The surface this binder covers on bacterial 6,7-dimethyl-8-ribityllumazine synthase is an exposed strand edge flanked by helices, with hydrophobic patches set among polar and charged side chains.

The target sequence is: MTSLEQNHAETHYQLRSCSSKEVHIAIAVAEWNNDITFALRDGALAALEASGVPTENIKVAYVPGAFELTYAAASFLQAETLYDAVIILGCVIRGETSHYDCICDGVSYGITSLNRNASAPVIFGLVTTENKQQALDRAGGKLGNKGTEAALTALKMIDFSCEINQ

The starting design, a 68-residue minibinder, is: GMEEEIRKFAEELGFTEEEYERMMELIKNGDFEGLYELIKEKDPDIDLADILNFIIMAMRYKEALENQ

Predicted starting complex, target first:
Amino acid sequence: MTSLEQNHAETHYQLRSCSSKEVHIAIAVAEWNNDITFALRDGALAALEASGVPTENIKVAYVPGAFELTYAAASFLQAETLYDAVIILGCVIRGETSHYDCICDGVSYGITSLNRNASAPVIFGLVTTENKQQALDRAGGKLGNKGTEAALTALKMIDFSCEINQ
Amino acid sequence: GMEEEIRKFAEELGFTEEEYERMMELIKNGDFEGLYELIKEKDPDIDLADILNFIIMAMRYKEALENQ
């Protein structure tokens, strides 16, 4: 078991440098593989709410598949609402074709490019696996919930931003 | 803070002190492709989200250092 497979069951993050009540978060959810991605969404929402982020401050939007997550993130960054972080949630399972690599590379490049100049961090919550059981393991199964982890990462990044801007 | 999160990540992956120092040098130089490769060499099976979110965090850390 790698160190990253350890289940510490972290369910919330206590912000130290700003108020959770004032945090606004956007979440983009891909509908492809929605039995996985909706579990990721639920994990992310639970973690944000357990951390004190008001439900009304969380905006969830849906796109057809993982490839569209870059567009959704870019759209949130340009919205009138000033989000403190954007979380993208998706799932790509390797099939018998080469499309898996193209989708994963495209989303990775797109999200990384957005983060070079974004006013808010875009957090990567894409589950990429060889088969569905591996995805289930990471969507609330034995390896935790990558949506929960993405939400906690977003809060840590927001806390850092608050700290350096005080 | 952010440096503490970077060290936690390195410790969770089992980086030696020398490997951690190389990681920090790559971050400070903005060599995020090198950072990606260093992490993949250490843990070839790392989940994509884990490595990319770490790189995103490292980018923000580098920006903070440059603004001090």

The binder lays its fourth helix along the strand around target F124, reaching from S108 and N115 on one side to M157 and F160 on the other. Its first helix also meets the target, and binder D47 and D50 form salt bridges with target K146. All structures and binding outcomes here are computational estimates, and none has been measured. Each mutant is compared with the parent sequence, meaning the best design so far, and every swap is in the binder.

We begin with I56->V + R60->F. I56 lies against target N115, while R60 hydrogen-bonds to the backbone of target A118 and leans on M157. With these swaps, predicted binding comes out stronger, and the mutant becomes the parent sequence. F60 gives up the hydrogen bond but nestles among target N115, A120, P121 and M157, and V56 adds target F124. An aromatic ring plausibly suits this largely nonpolar hollow better than a charge, though the valine may contribute.

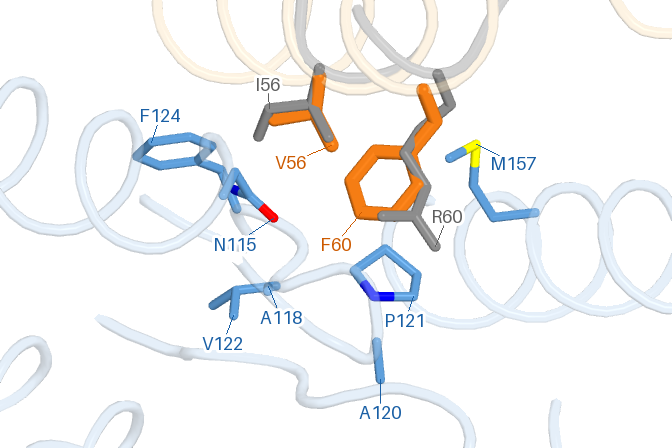
R60->F and I56->V near target N115, P121, F124 and M157, with old side chains gray, new ones orange and target residues blue. Each close-up shows one of several predicted models, with close polar atoms joined by dashes; the description keeps to bonds found in a majority of the models.

Next is F9->P + M59->K, where F9 touches target L4 and M59 spans target T112, N115 and R116. The mutant shows greatly reduced predicted binding. P9 still meets L4, and K59 hydrogen-bonds to the N115 backbone but loses T112. Proline probably disrupts the first helix, and the lysine brings a positive charge beside target R116, so either could be responsible.

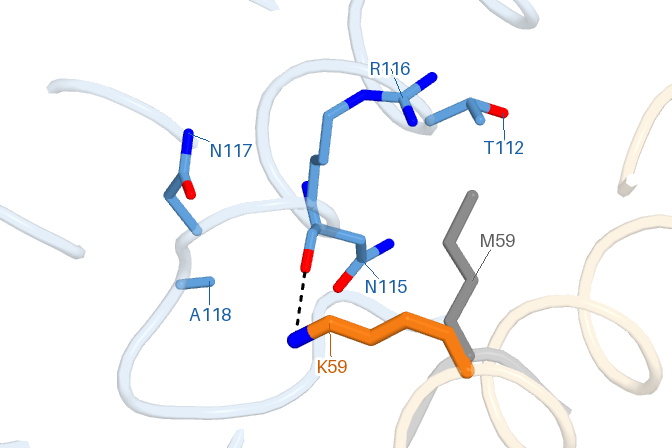
M59->K beside target T112, N115 and R116.

In L52->N + L65->E, L52 sits against target S108 and F124, and L65 has no lasting target contact. The computed affinity declines. N52 hydrogen-bonds to S108 and still touches F124, while E65 stays off the target. The new bond may not repay the cost of putting a polar amide beside an aromatic ring.

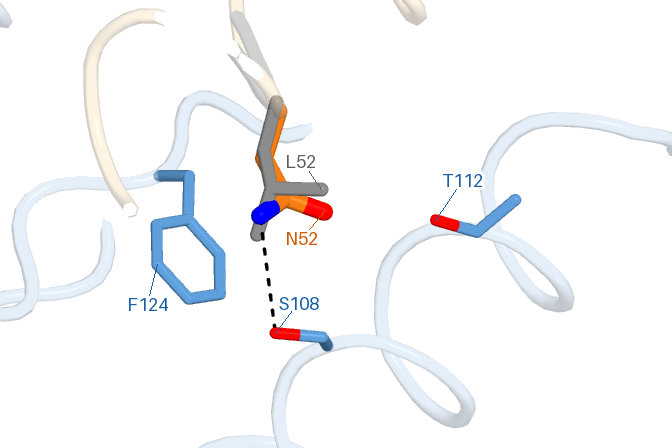
L52->N with target S108, T112 and F124.

L13->E + Y61->F alters a leucine resting on target L4 and a tyrosine that grazes target F160. Predicted binding comes out about equal, and the parent sequence is kept. E13 lets go of L4, and F61 grazes F160 as before, suggesting that neither the leucine contact nor the tyrosine hydroxyl matters much.

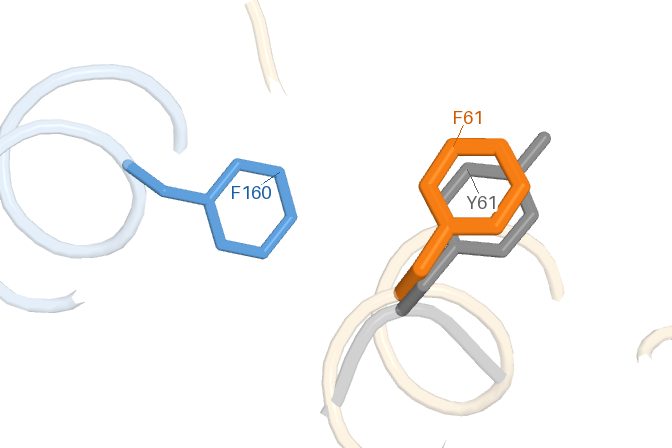
Y61->F next to target F160.

A49->I + Y61->I starts from an alanine that only brushes target F124 and L126, and from that same peripheral tyrosine. This mutant shows reduced binding in the model. I49 presses against target F124, G125 and K146, binder D47 stops packing against K146, and I61 remains marginal. The added contact may come at a neighbor's expense.

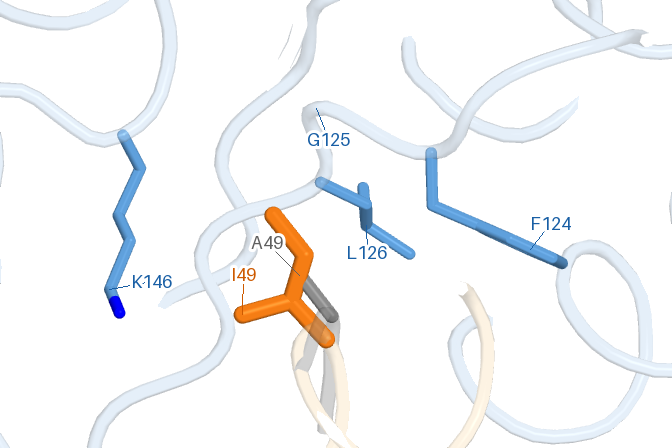
A49->I among target F124, G125, L126 and K146.

In L48->F + V56->M, L48 lightly touches target C104, S108, L126 and T128, and V56 meets target N115 and F124. The predicted affinity declines sharply. F48 now engages its neighbors fully, along with F124, while M56 trades F124 for target M157. The contacts alone don't explain the drop, though larger side chains may keep the helix from seating well.

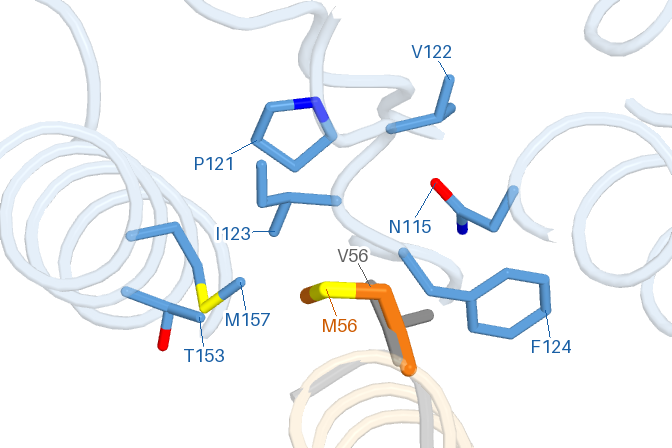
V56->M near target N115, F124 and M157.

F60->H + A64->M changes the ring lodged by target P121 and the alanine facing target F160. Modelled binding comes out much weaker. H60 keeps P121 and M157 but loses target N115 and A120, and M64 meets target I164 instead of F160. A smaller, more polar ring probably fills the hollow less well, and the methionine may be too long for its spot.

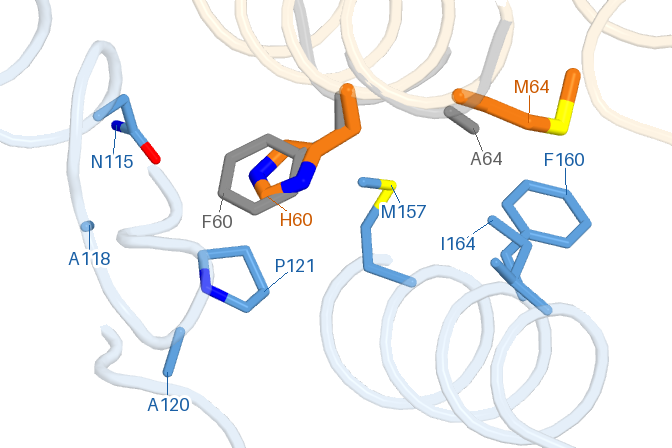
F60->H and A64->M with target A120, P121, M157, F160 and I164.

Now take N53->E + M57->L. N53 lies against target F124 and hydrogen-bonds to its backbone, and M57 rests on target M157. The mutant shows far poorer predicted binding, and the model cannot place it reliably, so there are no new contacts to read. An asparagine amide can both donate and accept hydrogen bonds at a strand edge, whereas glutamate is longer, charged and only accepts. That may matter, but so may the leucine.

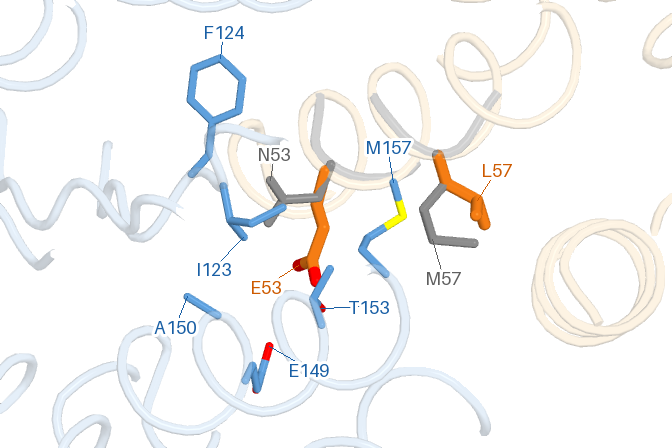
N53->E and M57->L laid onto the parent's pose, near target F124, T153 and M157.

With M2->K + M24->I, the binder's M2 starts out against target M157 and F160, and M24 is off the interface. The computed affinity falls steeply. K2 keeps F160 but loses M157, and I24 makes no stable contact. A charge likely suits this greasy patch poorly, although I24 could also disturb the binder's own fold.

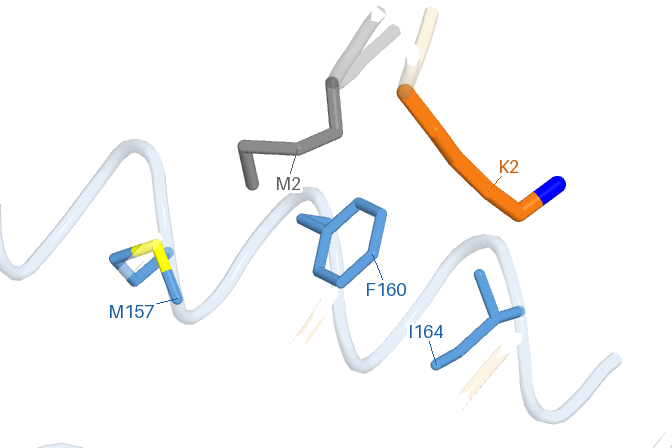
M2->K beside target M157, F160 and I164.

D45->R + A49->F pairs a loop residue that stays clear of the target with the alanine near target F124 and L126. Predicted binding comes out weaker. R45 also stays clear, while F49 spreads over target F124, G125, K146, E149 and A150, and binder D47 loses its salt bridge to target R138. That loss could contribute, as could adding positive charge near a basic patch.

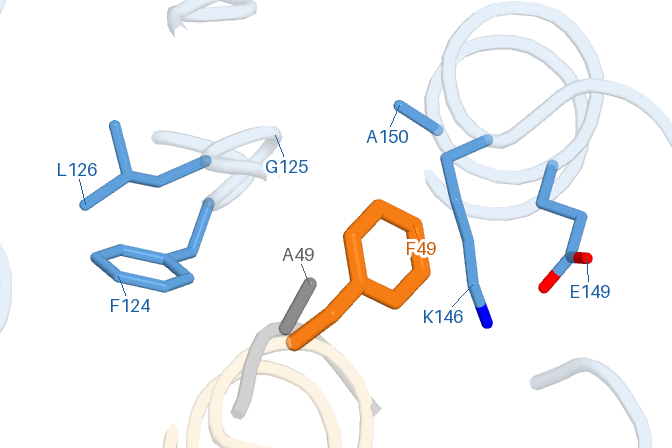
A49->F among target F124, G125, K146, E149 and A150.

At the binder's N-terminus, G1->E + M2->F replaces a glycine skimming target E163 and the methionine on target M157 and F160. The mutant shows reduced computed binding. E1 skims F160 and E163, F2 holds only F160, and binder F60 slips off target A120. Losing M157 again may be the cost, perhaps along with repulsion between the glutamates.

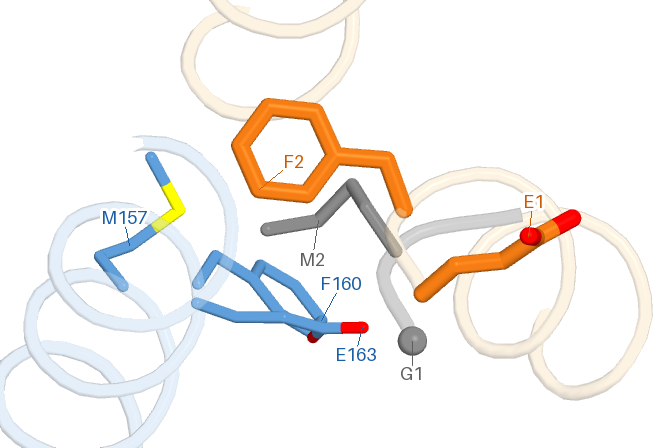
M2->F and G1->E with target M157, F160 and E163.

For A49->V + M59->V, the alanine is just within reach of target F124 and L126, and the methionine covers target T112, N115 and R116. The predicted affinity declines steeply. V49 contacts target F124, G125, L126 and K146, but V59 hardly reaches N115 and R116. Valine looks too short to replace methionine here, and placing two beta-branched residues in the helix may weaken it.

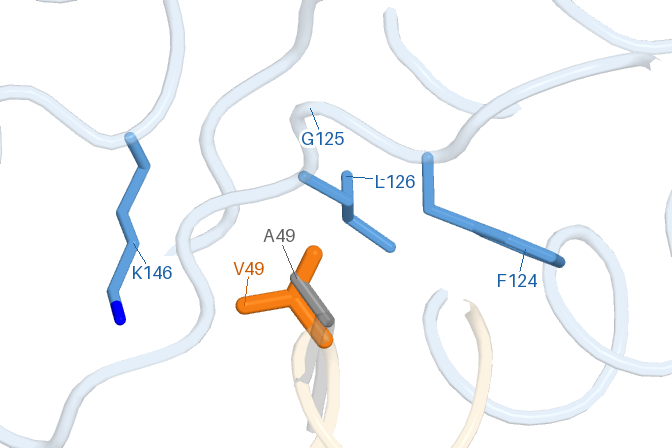
A49->V near target F124, G125, L126 and K146.

N53->K + F60->W changes both the asparagine bonded to the target F124 backbone and the ring beside target P121. Modelled binding comes out far weaker, with no trustworthy placement of the binder. Lysine cannot reproduce the short amide's geometry and tryptophan may overfill the hollow, but the two effects cannot be separated.

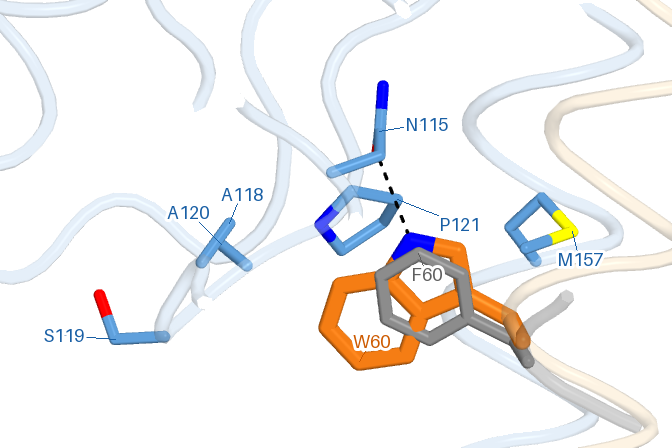
F60->W with target N115, A118, A120, P121 and M157.

In V56->I + E63->K, V56 touches target N115 and F124, and E63 makes no persistent target contact. The mutant shows improved predicted binding and becomes the parent sequence. The restored I56 touches N115, and binder L48 regains F124. K63 lies along target R116 and hydrogen-bonds to the backbone of N115, R116 and A118. Carbonyls exposed at the end of a target helix are natural partners for lysine and poor ones for glutamate, so K63 is the likelier source of the gain.

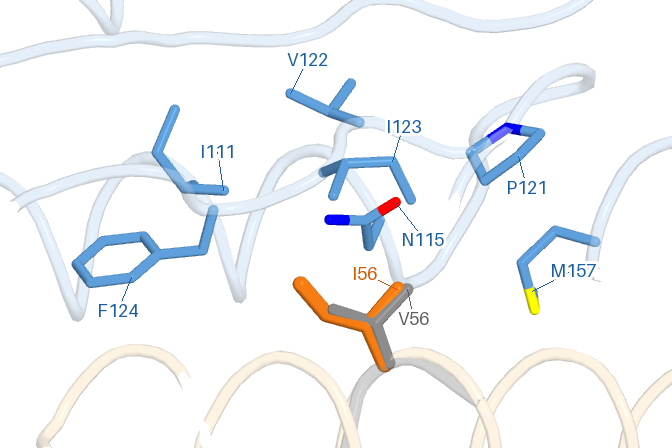
V56->I near target N115, P121, F124 and M157.

N53->A + M59->L removes the amide at the target F124 backbone and shortens the side chain crossing target T112, N115 and R116. The computed affinity drops severely, and the binder's position becomes uncertain. Alanine cannot make the side-chain hydrogen bond, which fits the other swaps at 53, though leucine may also fall short of methionine's reach.

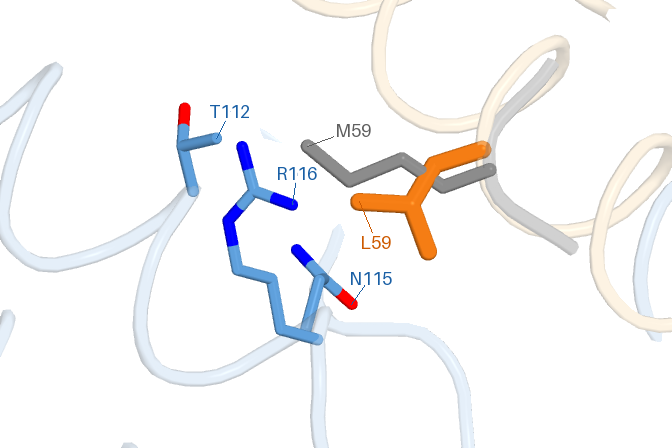
M59->L beside target T112, N115 and R116.

In E12->N + M57->L, E12 just brushes target S3 and M57 lies against target M157. Predicted binding comes out much weaker. N12 drifts clear while L57 still meets M157, so the contacts offer little explanation. Both mutants carrying L57 fare very poorly, hinting that the flexible, unbranched methionine fits better, but neither tests it alone.

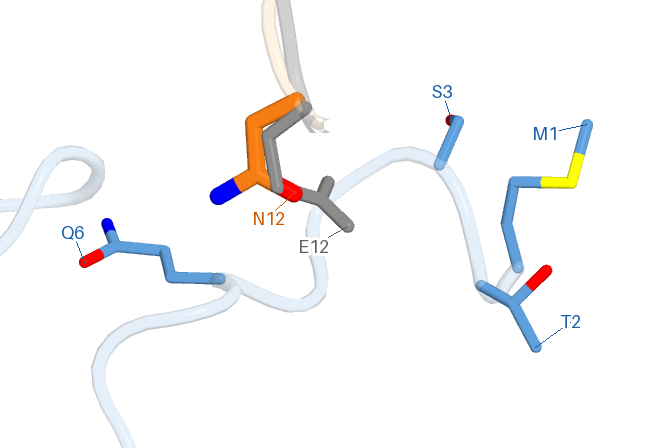
E12->N near target M1, T2, S3 and Q6.

E25->S + L52->M combines a glutamate away from the interface with the leucine on target S108 and F124. The mutant shows improved binding in the model and takes over as the parent sequence. S25 remains off the target, and M52 keeps the same partners. Methionine may mould itself better to the F124 ring, but the contacts don't reveal which swap helps.

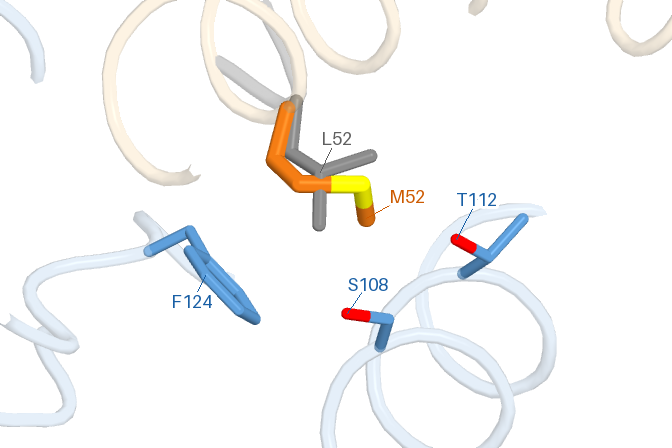
L52->M with target S108, T112 and F124.

M2->W + A49->W replaces the methionine on target M157 and F160 and the alanine skirting target F124 and L126. The predicted affinity holds steady, and the parent sequence stays. W2 keeps both partners and adds target I164. W49 hydrogen-bonds to the F124 backbone and covers target G125, K146, E149 and A150, while binder D47 stops packing against R138 and K146. Gains and losses may cancel, and evidently a large residue at 49 can be accommodated.

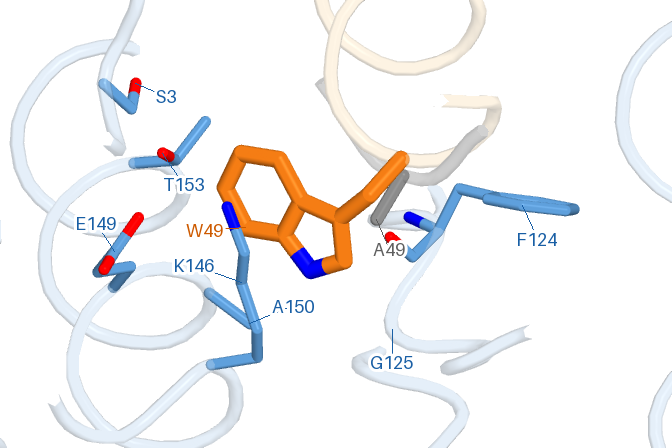
A49->W among target F124, G125, K146, E149 and A150.

The best design overall carries E25->S + L52->M + R60->F + E63->K, with position 56 back at isoleucine. It is predicted to bind far better than the start, and its interface is modelled with confidence.

Its sequence is: GMEEEIRKFAEELGFTEEEYERMMSLIKNGDFEGLYELIKEKDPDIDLADIMNFIIMAMFYKKALENQ

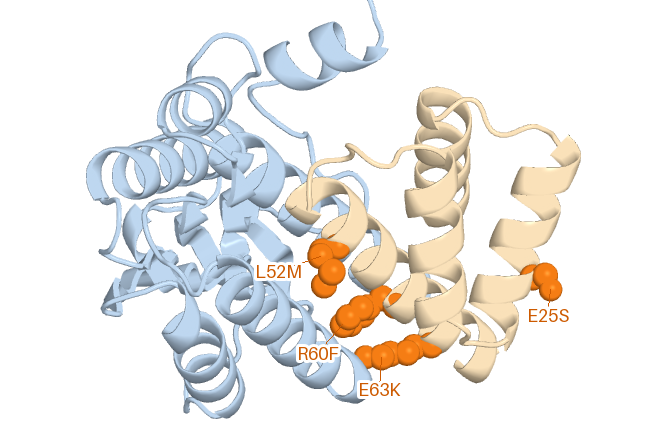
The final complex, with the target pale blue, the binder pale orange and side chains that differ from the start as orange spheres.

Since swaps always came in pairs, the lessons for single positions are inferences. The predictions favor a helix anchored by asparagine at binder 53, bonded to the target F124 backbone, with methionine at 52 against the F124 ring and isoleucine or valine at 56. They favor methionine at 57 against target M157 and at 59 across target T112, N115 and R116, phenylalanine at 60 in the hollow by target P121, and lysine at 63 to meet the backbone carbonyls nearby. Binder position 2 does best with a hydrophobic side chain reaching both target M157 and F160, and alanine suffices at 49 and 64. Around the rim, the best design keeps acidic D47, D50 and E5 paired with the target's basic R138, K146 and K156.

The predictions argue against replacing binder N53, shortening the methionines at 57 and 59, putting polar side chains at 2, 52 or 60, and introducing proline into the first helix. Nor do they reward bulk for its own sake, since enlarging binder 48, 49 or 64 never comes with a gain in predicted binding.